The target is a regulatory protein from Gammaproteobacteria.

Target sequence: MRKELINSTNVPAAVGAYSHGTAYENLIFTSGQLPVNRDTGHVVAGNISEQSKQSLENLKSVIEAGGGNMETVLKTTCYLANIEDFAEFNTIYSEMFGKDFPARSCFAVEDLPLGVLVEVEAIAHKA

Starting minibinder sequence: GVEVEVEVDADGRLRVEVEVDLDDGTHVEVEGEVDLRDDSEDASVAENALNNIAELARILREADGRDPVKLARLARKIRRWARFAARHAPVRVQ

A model of the two together, with the target as the first chain:
């Protein structure tokens, strides 16, 4: 069986050697989602809260394009530019998932693409 | 000591000035600007980087001086972000 390619029209077009996500059987894997606005094609101007919201909205769109939803997310990996942003990121994250949170890794990295403050990827299952 | 100045002038330019002097001798000085009316990718990336520099500087200014490793790390991040921003906009860093 071949992997399925996932691309959402609700997020910025994939520019480069990647898809928004892939699926195999009932599993969905997303690329890391940057806080880039689809309509402008640019990083959302704003603080960690605004960027977290955009990144997670993009993540949600890719998961839905793959046949899942936020409740079917199994694992997230969250990359922060600054560990000091964790609490504020976590507030937005908690609001976006609501309850029954997926497994999570969250940590700070040296640099992220385009100078963003946050990037999130996920593994989910189809609903 | 940490000094942070952020302003938007009448022409819609964001200006960020940061000066960091730590007890271990670390000195970082950043002066940058970007036209907020410019919708290019370079301007967007530079604006985000300058806002992040300003926020890191505020975090460093409010940090408890009892953790010199953390202070040095934040200062180095400010310098790295400034060098990154300089590839996209008029930013000077020392």
């Amino acid at each position: 069986m071949r992997k399925e390619l996932i691309n959402s029209t609700n997020v910025p077009a994939a520019v480069g050697a990647y898809s928004h996500g892939t699926a195999y059987e009932n599993l969905i894997f997303t690329s890391g989602q940057l806080p880039v606005n689809r309509d402008t094609g640019h990083v959302v101007a704003g603080n960690i809260s605004e960027q977290s919201k955009q990144s997670l909205e993009n993540l949600k769109s890719v998961i839905e394009a793959g046949g899942g939803n936020m409740e079917t997310v199994l694992k997230t990996t969250c990359y922060l530019a600054n560990i000091e942003d964790f609490a504020e990121f976590n507030t937005i994250y908690s609001e976006m998932f609501g309850k029954d949170f997926p497994a999570r890794s969250c940590f700070a990295v040296e640099d992220l693409p385009l100078g963003v403050l946050v990037e999130v990827e996920a593994i989910a299952h189809k609903a | 000591g940490v000094e942070v100045e952020v302003e938007v002038d009448a022409d819609g330019r964001l200006r960020v000035e940061v000066e960091v002097d730590l007890d271990d001798g670390t000195h970082v000085e950043v002066e940058g600007e970007v036209d907020l009316r410019d919708d290019s990718e370079d301007a967007s990336v530079a604006e985000n980087a300058l806002n992040n520099i300003a926020e890191l500087a505020r975090i460093l200014r409010e940090a408890d001086g009892r953790d010199p490793v953390k202070l040095a790390r934040l200062a180095r991040k400010i310098r790295r972000w400034a060098r990154f921003a300089a590839r996209h906009a008029p930013v000077r860093v020392q």

All structures and binding effects described here are computed, not measured.

Round 1 edits the binder's Ser40 to Thr, Glu55 to Lys and Phe84 to Met. Ser40 grazes target His42, Glu55 has no stable partner, and Phe84 rests against target Leu114 and Gly115. Together, the edits leave predicted affinity about the same, so the starting design remains the parent. Lys55 forms salt bridges with target Asp85 and Glu88, while Met84 only brushes Gly115. A gain and a loss may be cancelling.

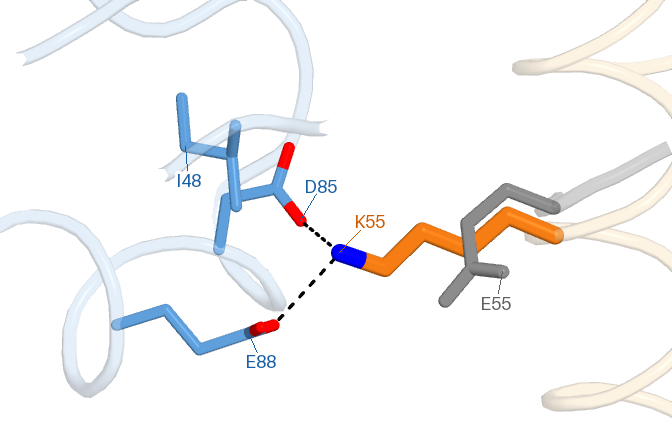
Glu55 to Lys near target Ile48, Asp85 and Glu88, with the old side chain gray, the new one orange and target residues blue. These views use one predicted model apiece and draw its polar contacts as dashes; only those that persist from model to model count as bonds in the text.

Round 2 tests Ser40 to Thr alone, beside target His42. Predicted binding holds, and the parent stays. Threonine touches His42 just as lightly, so its extra methyl group seems to add little.

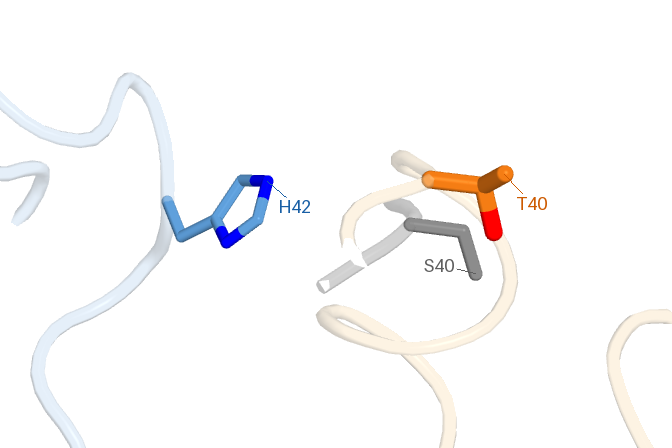
Ser40 to Thr beside target His42.

Round 3 edits Arg73 to Glu and Phe84 to Tyr. Arg73 forms a salt bridge with target Glu84, and Phe84 covers target Leu114 and Gly115. The modelled variant is seemingly a weaker binder and is dropped. No reliable pose emerges. Repulsion between the two glutamates is plausible, but the tyrosine's hydroxyl could also contribute.

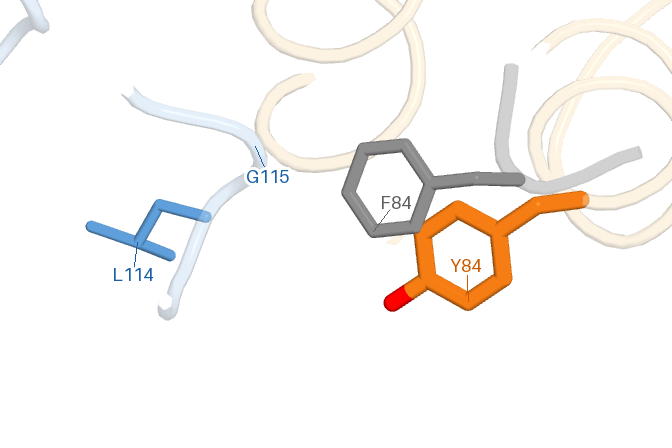
Phe84 to Tyr beside target Leu114 and Gly115.

Round 4 edits Leu71 to Glu, at a position in the binder's second helix with no lasting target contact. For predicted binding the edit is inconsequential, and it is not kept. Glu71 finds no partner either.

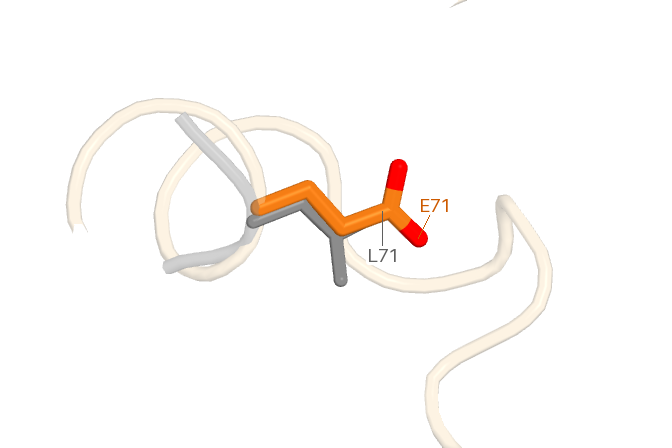
Leu71 to Glu, with no target residue close enough to draw.

Round 5 combines Ser40 to Thr, Glu41 to Ser and Glu55 to Lys. Ser40 and Glu41 skim target His42, Glu41 also skims target Leu114, and Glu55 is unpaired. The combination is beneficial for predicted binding and becomes the parent. Lys55 again bridges to target Asp85 and Glu88. Binder Glu47 and Trp81 gain packing against target Ala45 and Leu117, respectively, while binder Val45 leaves Leu114. Putting a positive charge beside two acids probably helps, though its share is not separated from the other edits.

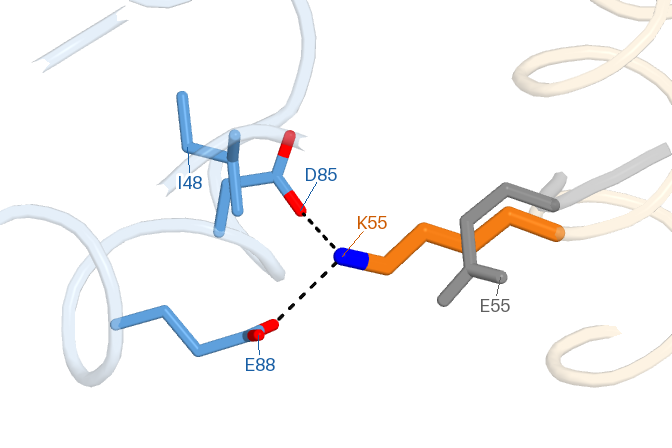
Glu55 to Lys with target Ile48, Asp85 and Glu88.

Round 6 edits Asp39 to Ala, Leu74 to Val and Phe84 to Val. The Asp39 backbone hydrogen-bonds to target His42, Leu74 grazes target Glu84, and Phe84 lies on target Leu114 and Gly115. The edits decrease predicted affinity and are discarded. The binder cannot be placed with confidence. Valine may be too short to replace the ring, although any of the three edits could be responsible.

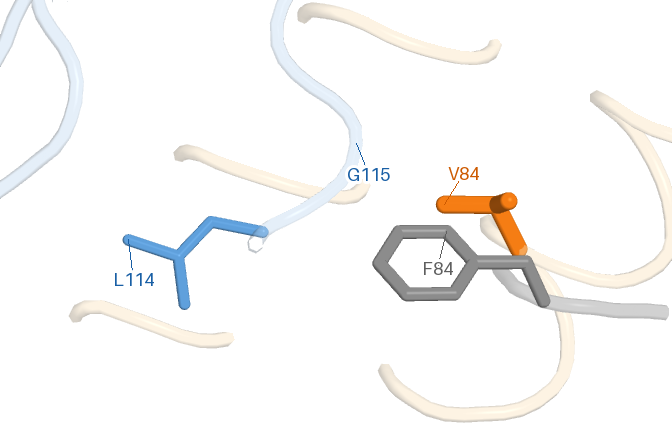
Phe84 to Val near target Leu114 and Gly115.

Round 7 edits Ile59 to Thr, where the binder's first helix leans on target Glu84. Predicted binding worsens, so isoleucine stays. The new pose is uncertain, but a smaller, polar residue probably covers the glutamate's carbon chain less well.

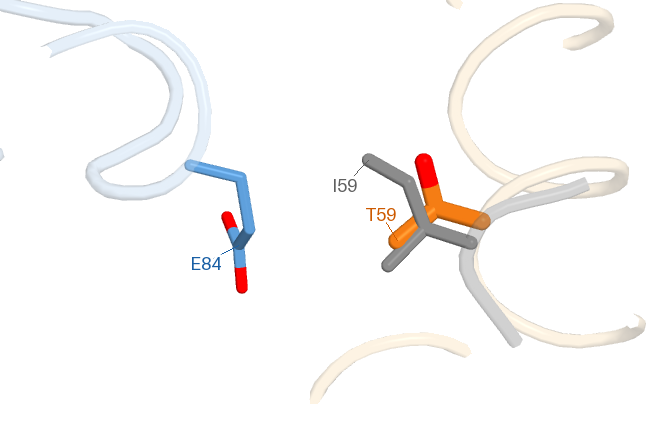
Ile59 to Thr beside target Glu84.

Round 8 repeats Leu71 to Glu on the current parent, where Leu71 still lacks a target partner. This variant, modelled in complex, is seemingly a stronger binder and becomes the parent. Glu71 makes no stable contact, so the contacts explain neither the gain nor the difference from round 4.

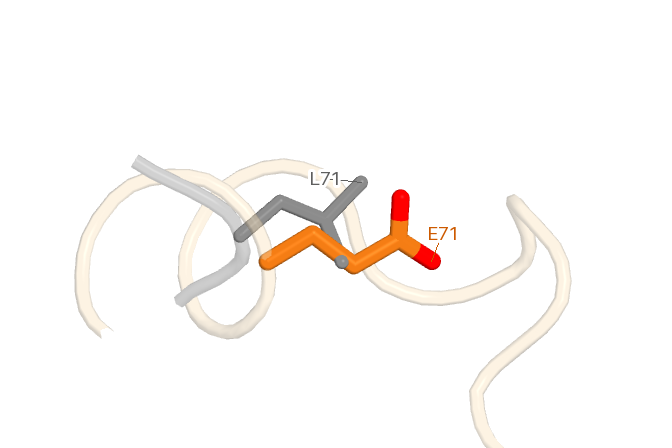
Leu71 to Glu, with no target residue in drawing range.

Round 9 edits Glu47 to Arg, Lys77 to Arg and Trp81 to Leu. Glu47 rests on target Ala45, Lys77 hydrogen-bonds to the target's Asn82 and Ala81 backbone, and Trp81 lies against target Ala81, Gly115 and Leu117. The set is very harmful to predicted binding and is dropped. With no dependable pose, the cause is unclear, though a bulkier arginine may not reproduce the bonds of Lys77.

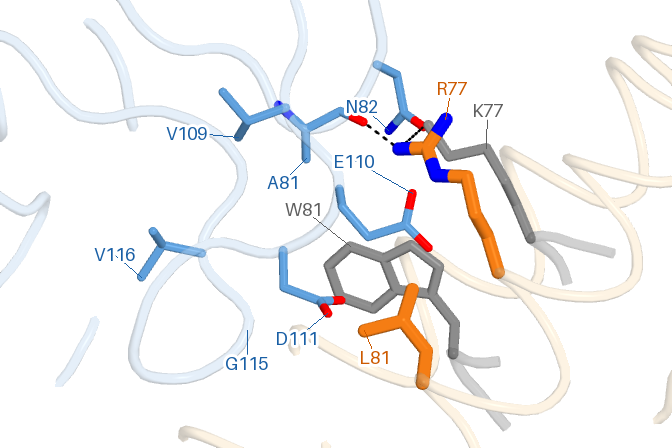
Lys77 to Arg and Trp81 to Leu among target residues including Ala81, Asn82, Glu110 and Gly115.

Round 10 edits Ser41 to Ile, Ser44 to Ile and Lys55 to Arg. Both serines brush target His42, Ser44 also brushes target Val43 and Ala45, and Lys55 pairs with target Asp85 and Glu88. For predicted binding this is strongly detrimental, and the parent stands. The pose is unresolved. Since arginine preserves the charge, crowding of the target loop by the branched isoleucines is a reasonable but untested explanation.

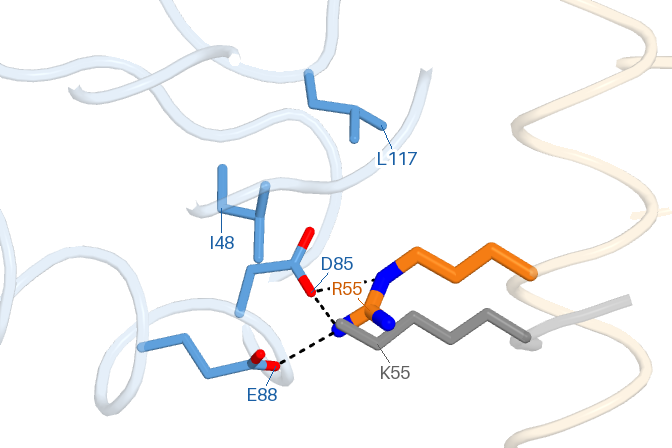
Lys55 to Arg near target Ile48, Asp85, Glu88 and Leu117.

Round 11 edits Ser41 to Glu, Glu47 to Arg and Leu56 to Ile. Ser41 grazes target His42, Glu47 meets target Ala45, and Leu56 sits against target Asn82. The edits greatly decrease predicted affinity and are not kept. Arg47 bonds to the backbone of target Val43, but Ile56 hardly reaches Asn82. Binder Asn48 trades its hydrogen bonds with target Gln51 and Gly115 for one with the Leu114 backbone, and binder Lys55 loses target Glu88. This suggests that the first helix sits differently, disturbing even unedited residues.

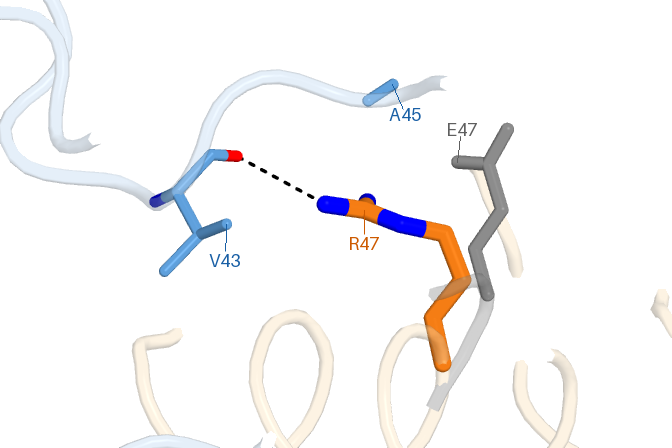
Glu47 to Arg beside target Val43 and Ala45.

Round 12 edits Val6 to Ala in the binder's first strand and Asp38 to Ala in a loop. Neither residue has a steady target partner. Predicted binding improves, and both edits carry forward. The alanines gain no contacts, and binder Asp39 loses its backbone bond to target His42, so the interface offers no clear explanation.

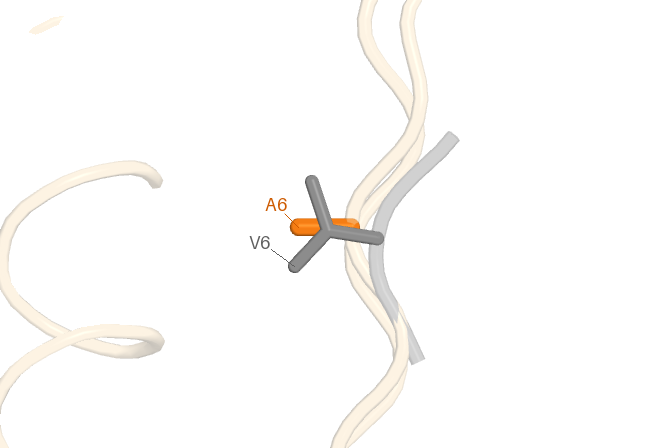
Val6 to Ala, with no target residue near enough to show.

Round 13 tests Phe84 to Met alone, replacing the ring that covers target Leu114 and Gly115. The modelled variant appears to be a much weaker binder, so phenylalanine stays. Met84 only skims Gly115, suggesting that a flexible chain cannot replace a flat ring on this loop. In round 1, Lys55 may have masked that cost.

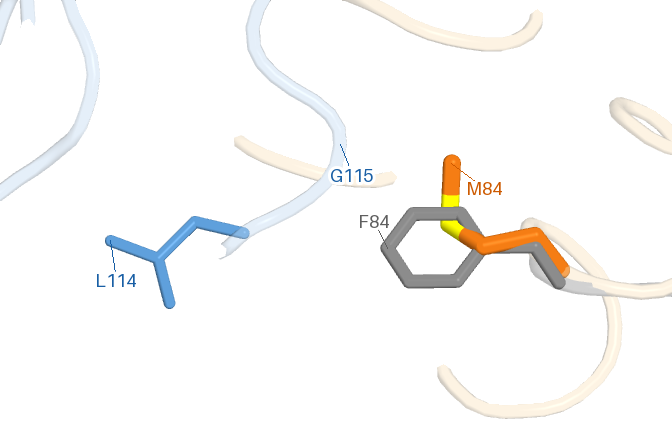
Phe84 to Met beside target Leu114 and Gly115.

Round 14 edits Trp81 to Thr, removing a large ring from against target Ala81, Gly115 and Leu117. The edit benefits predicted binding and joins the parent. Thr81 has no stable target contact, but binder Lys70 now rests on target Glu84, and binder Lys77 exchanges its bond to target Asn82 for one to the Glu110 backbone. Removing bulk may let the second helix settle more favorably.

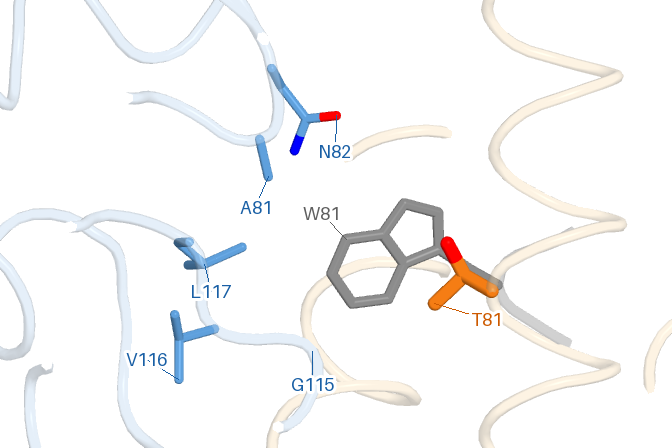
Trp81 to Thr near target Ala81, Asn82, Gly115, Val116 and Leu117.

Round 15 edits Leu56 to Thr, where the leucine presses on target Asn82. For predicted binding the edit is highly detrimental, and it is discarded. No trustworthy pose results. Threonine, like isoleucine in round 11, branches close to the backbone, so leucine's shape or its stronger preference for helices may matter.

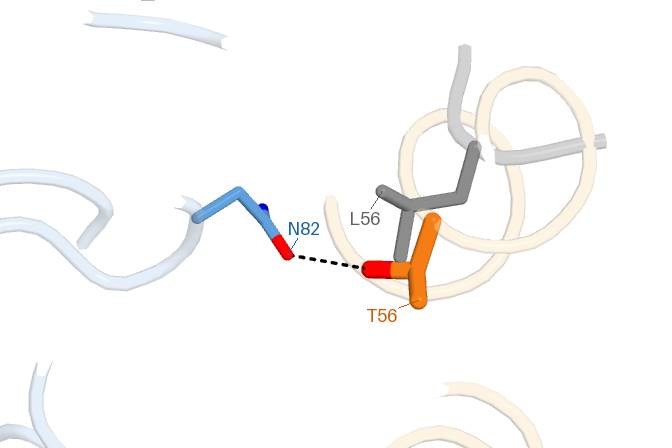
Leu56 to Thr beside target Asn82.

Round 16 edits Arg80 to His. The arginine lies along target Glu110 and forms salt bridges with it and Asp111. The edit does not appreciably alter predicted affinity, and the parent stays. His80 rests against Asp111 and hydrogen-bonds to it, perhaps compensating for the lost bridges.

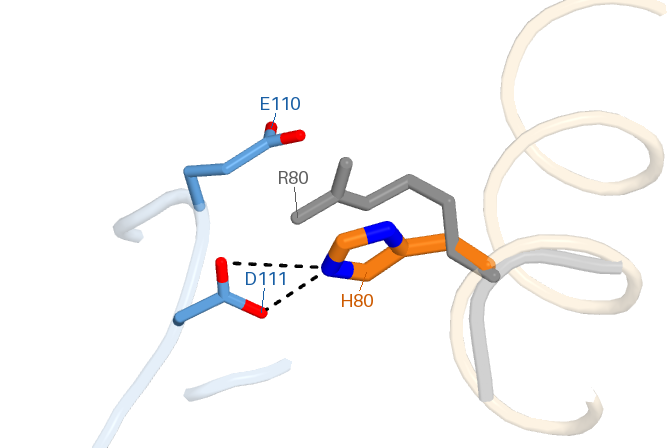
Arg80 to His near target Glu110 and Asp111.

Round 17 edits Thr40 to Ser, at the light contact with target His42. Predicted binding holds, so threonine remains. Serine grazes His42 in the same way, which agrees with round 2.

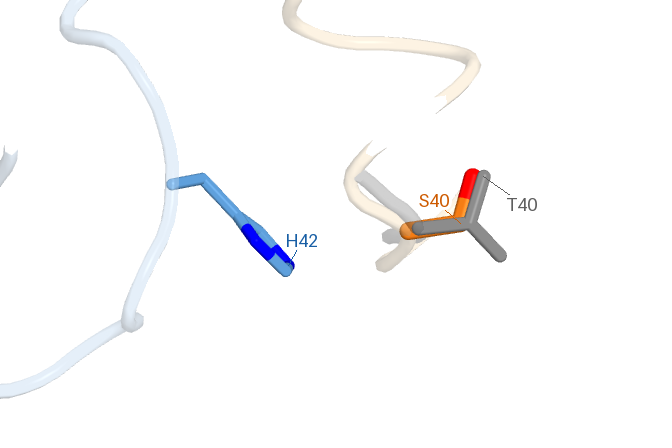
Thr40 to Ser beside target His42.

The best design is the parent from round 14, predicted to bind far better than the start. It carries Val6 to Ala, Asp38 to Ala, Ser40 to Thr, Glu41 to Ser, Glu55 to Lys, Leu71 to Glu and Trp81 to Thr.

Its sequence: GVEVEAEVDADGRLRVEVEVDLDDGTHVEVEGEVDLRADTSDASVAENALNNIAKLARILREADGRDPVKEARLARKIRRTARFAARHAPVRVQ

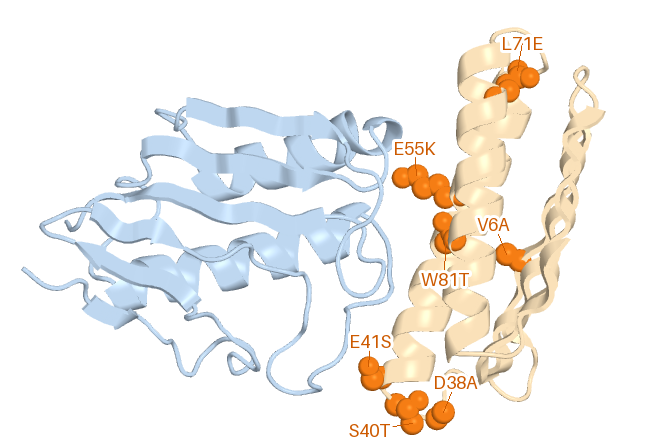
The whole final complex, with the target pale blue, the binder pale orange and side chains that differ from the start as orange spheres.

The predictions favor a binder that meets this target's acidic residues with positive side chains: Lys55 for target Asp85 and Glu88, Arg73 for target Glu84, and Arg80 for target Glu110 and Asp111, where histidine also serves. Hydrogen bonds complete the polar network, notably from binder Asn48 to the target's Gln51 and Gly115 backbone, and from binder Lys77 to the backbone of target Ala81, Val109 and Glu110.

For packing, they favor the aromatic Phe84 over target Leu114 and Gly115, and the hydrophobic Leu56 and Ile59 against target Asn82 and Glu84. At binder position 81, threonine is preferred to tryptophan despite touching less. The clearest things to avoid in the binder are threonine at 56 or 59 and methionine at 84. An acid at 73, arginine at 47 and bulky residues at 41 and 44 are also suspect, though they appear only alongside other edits.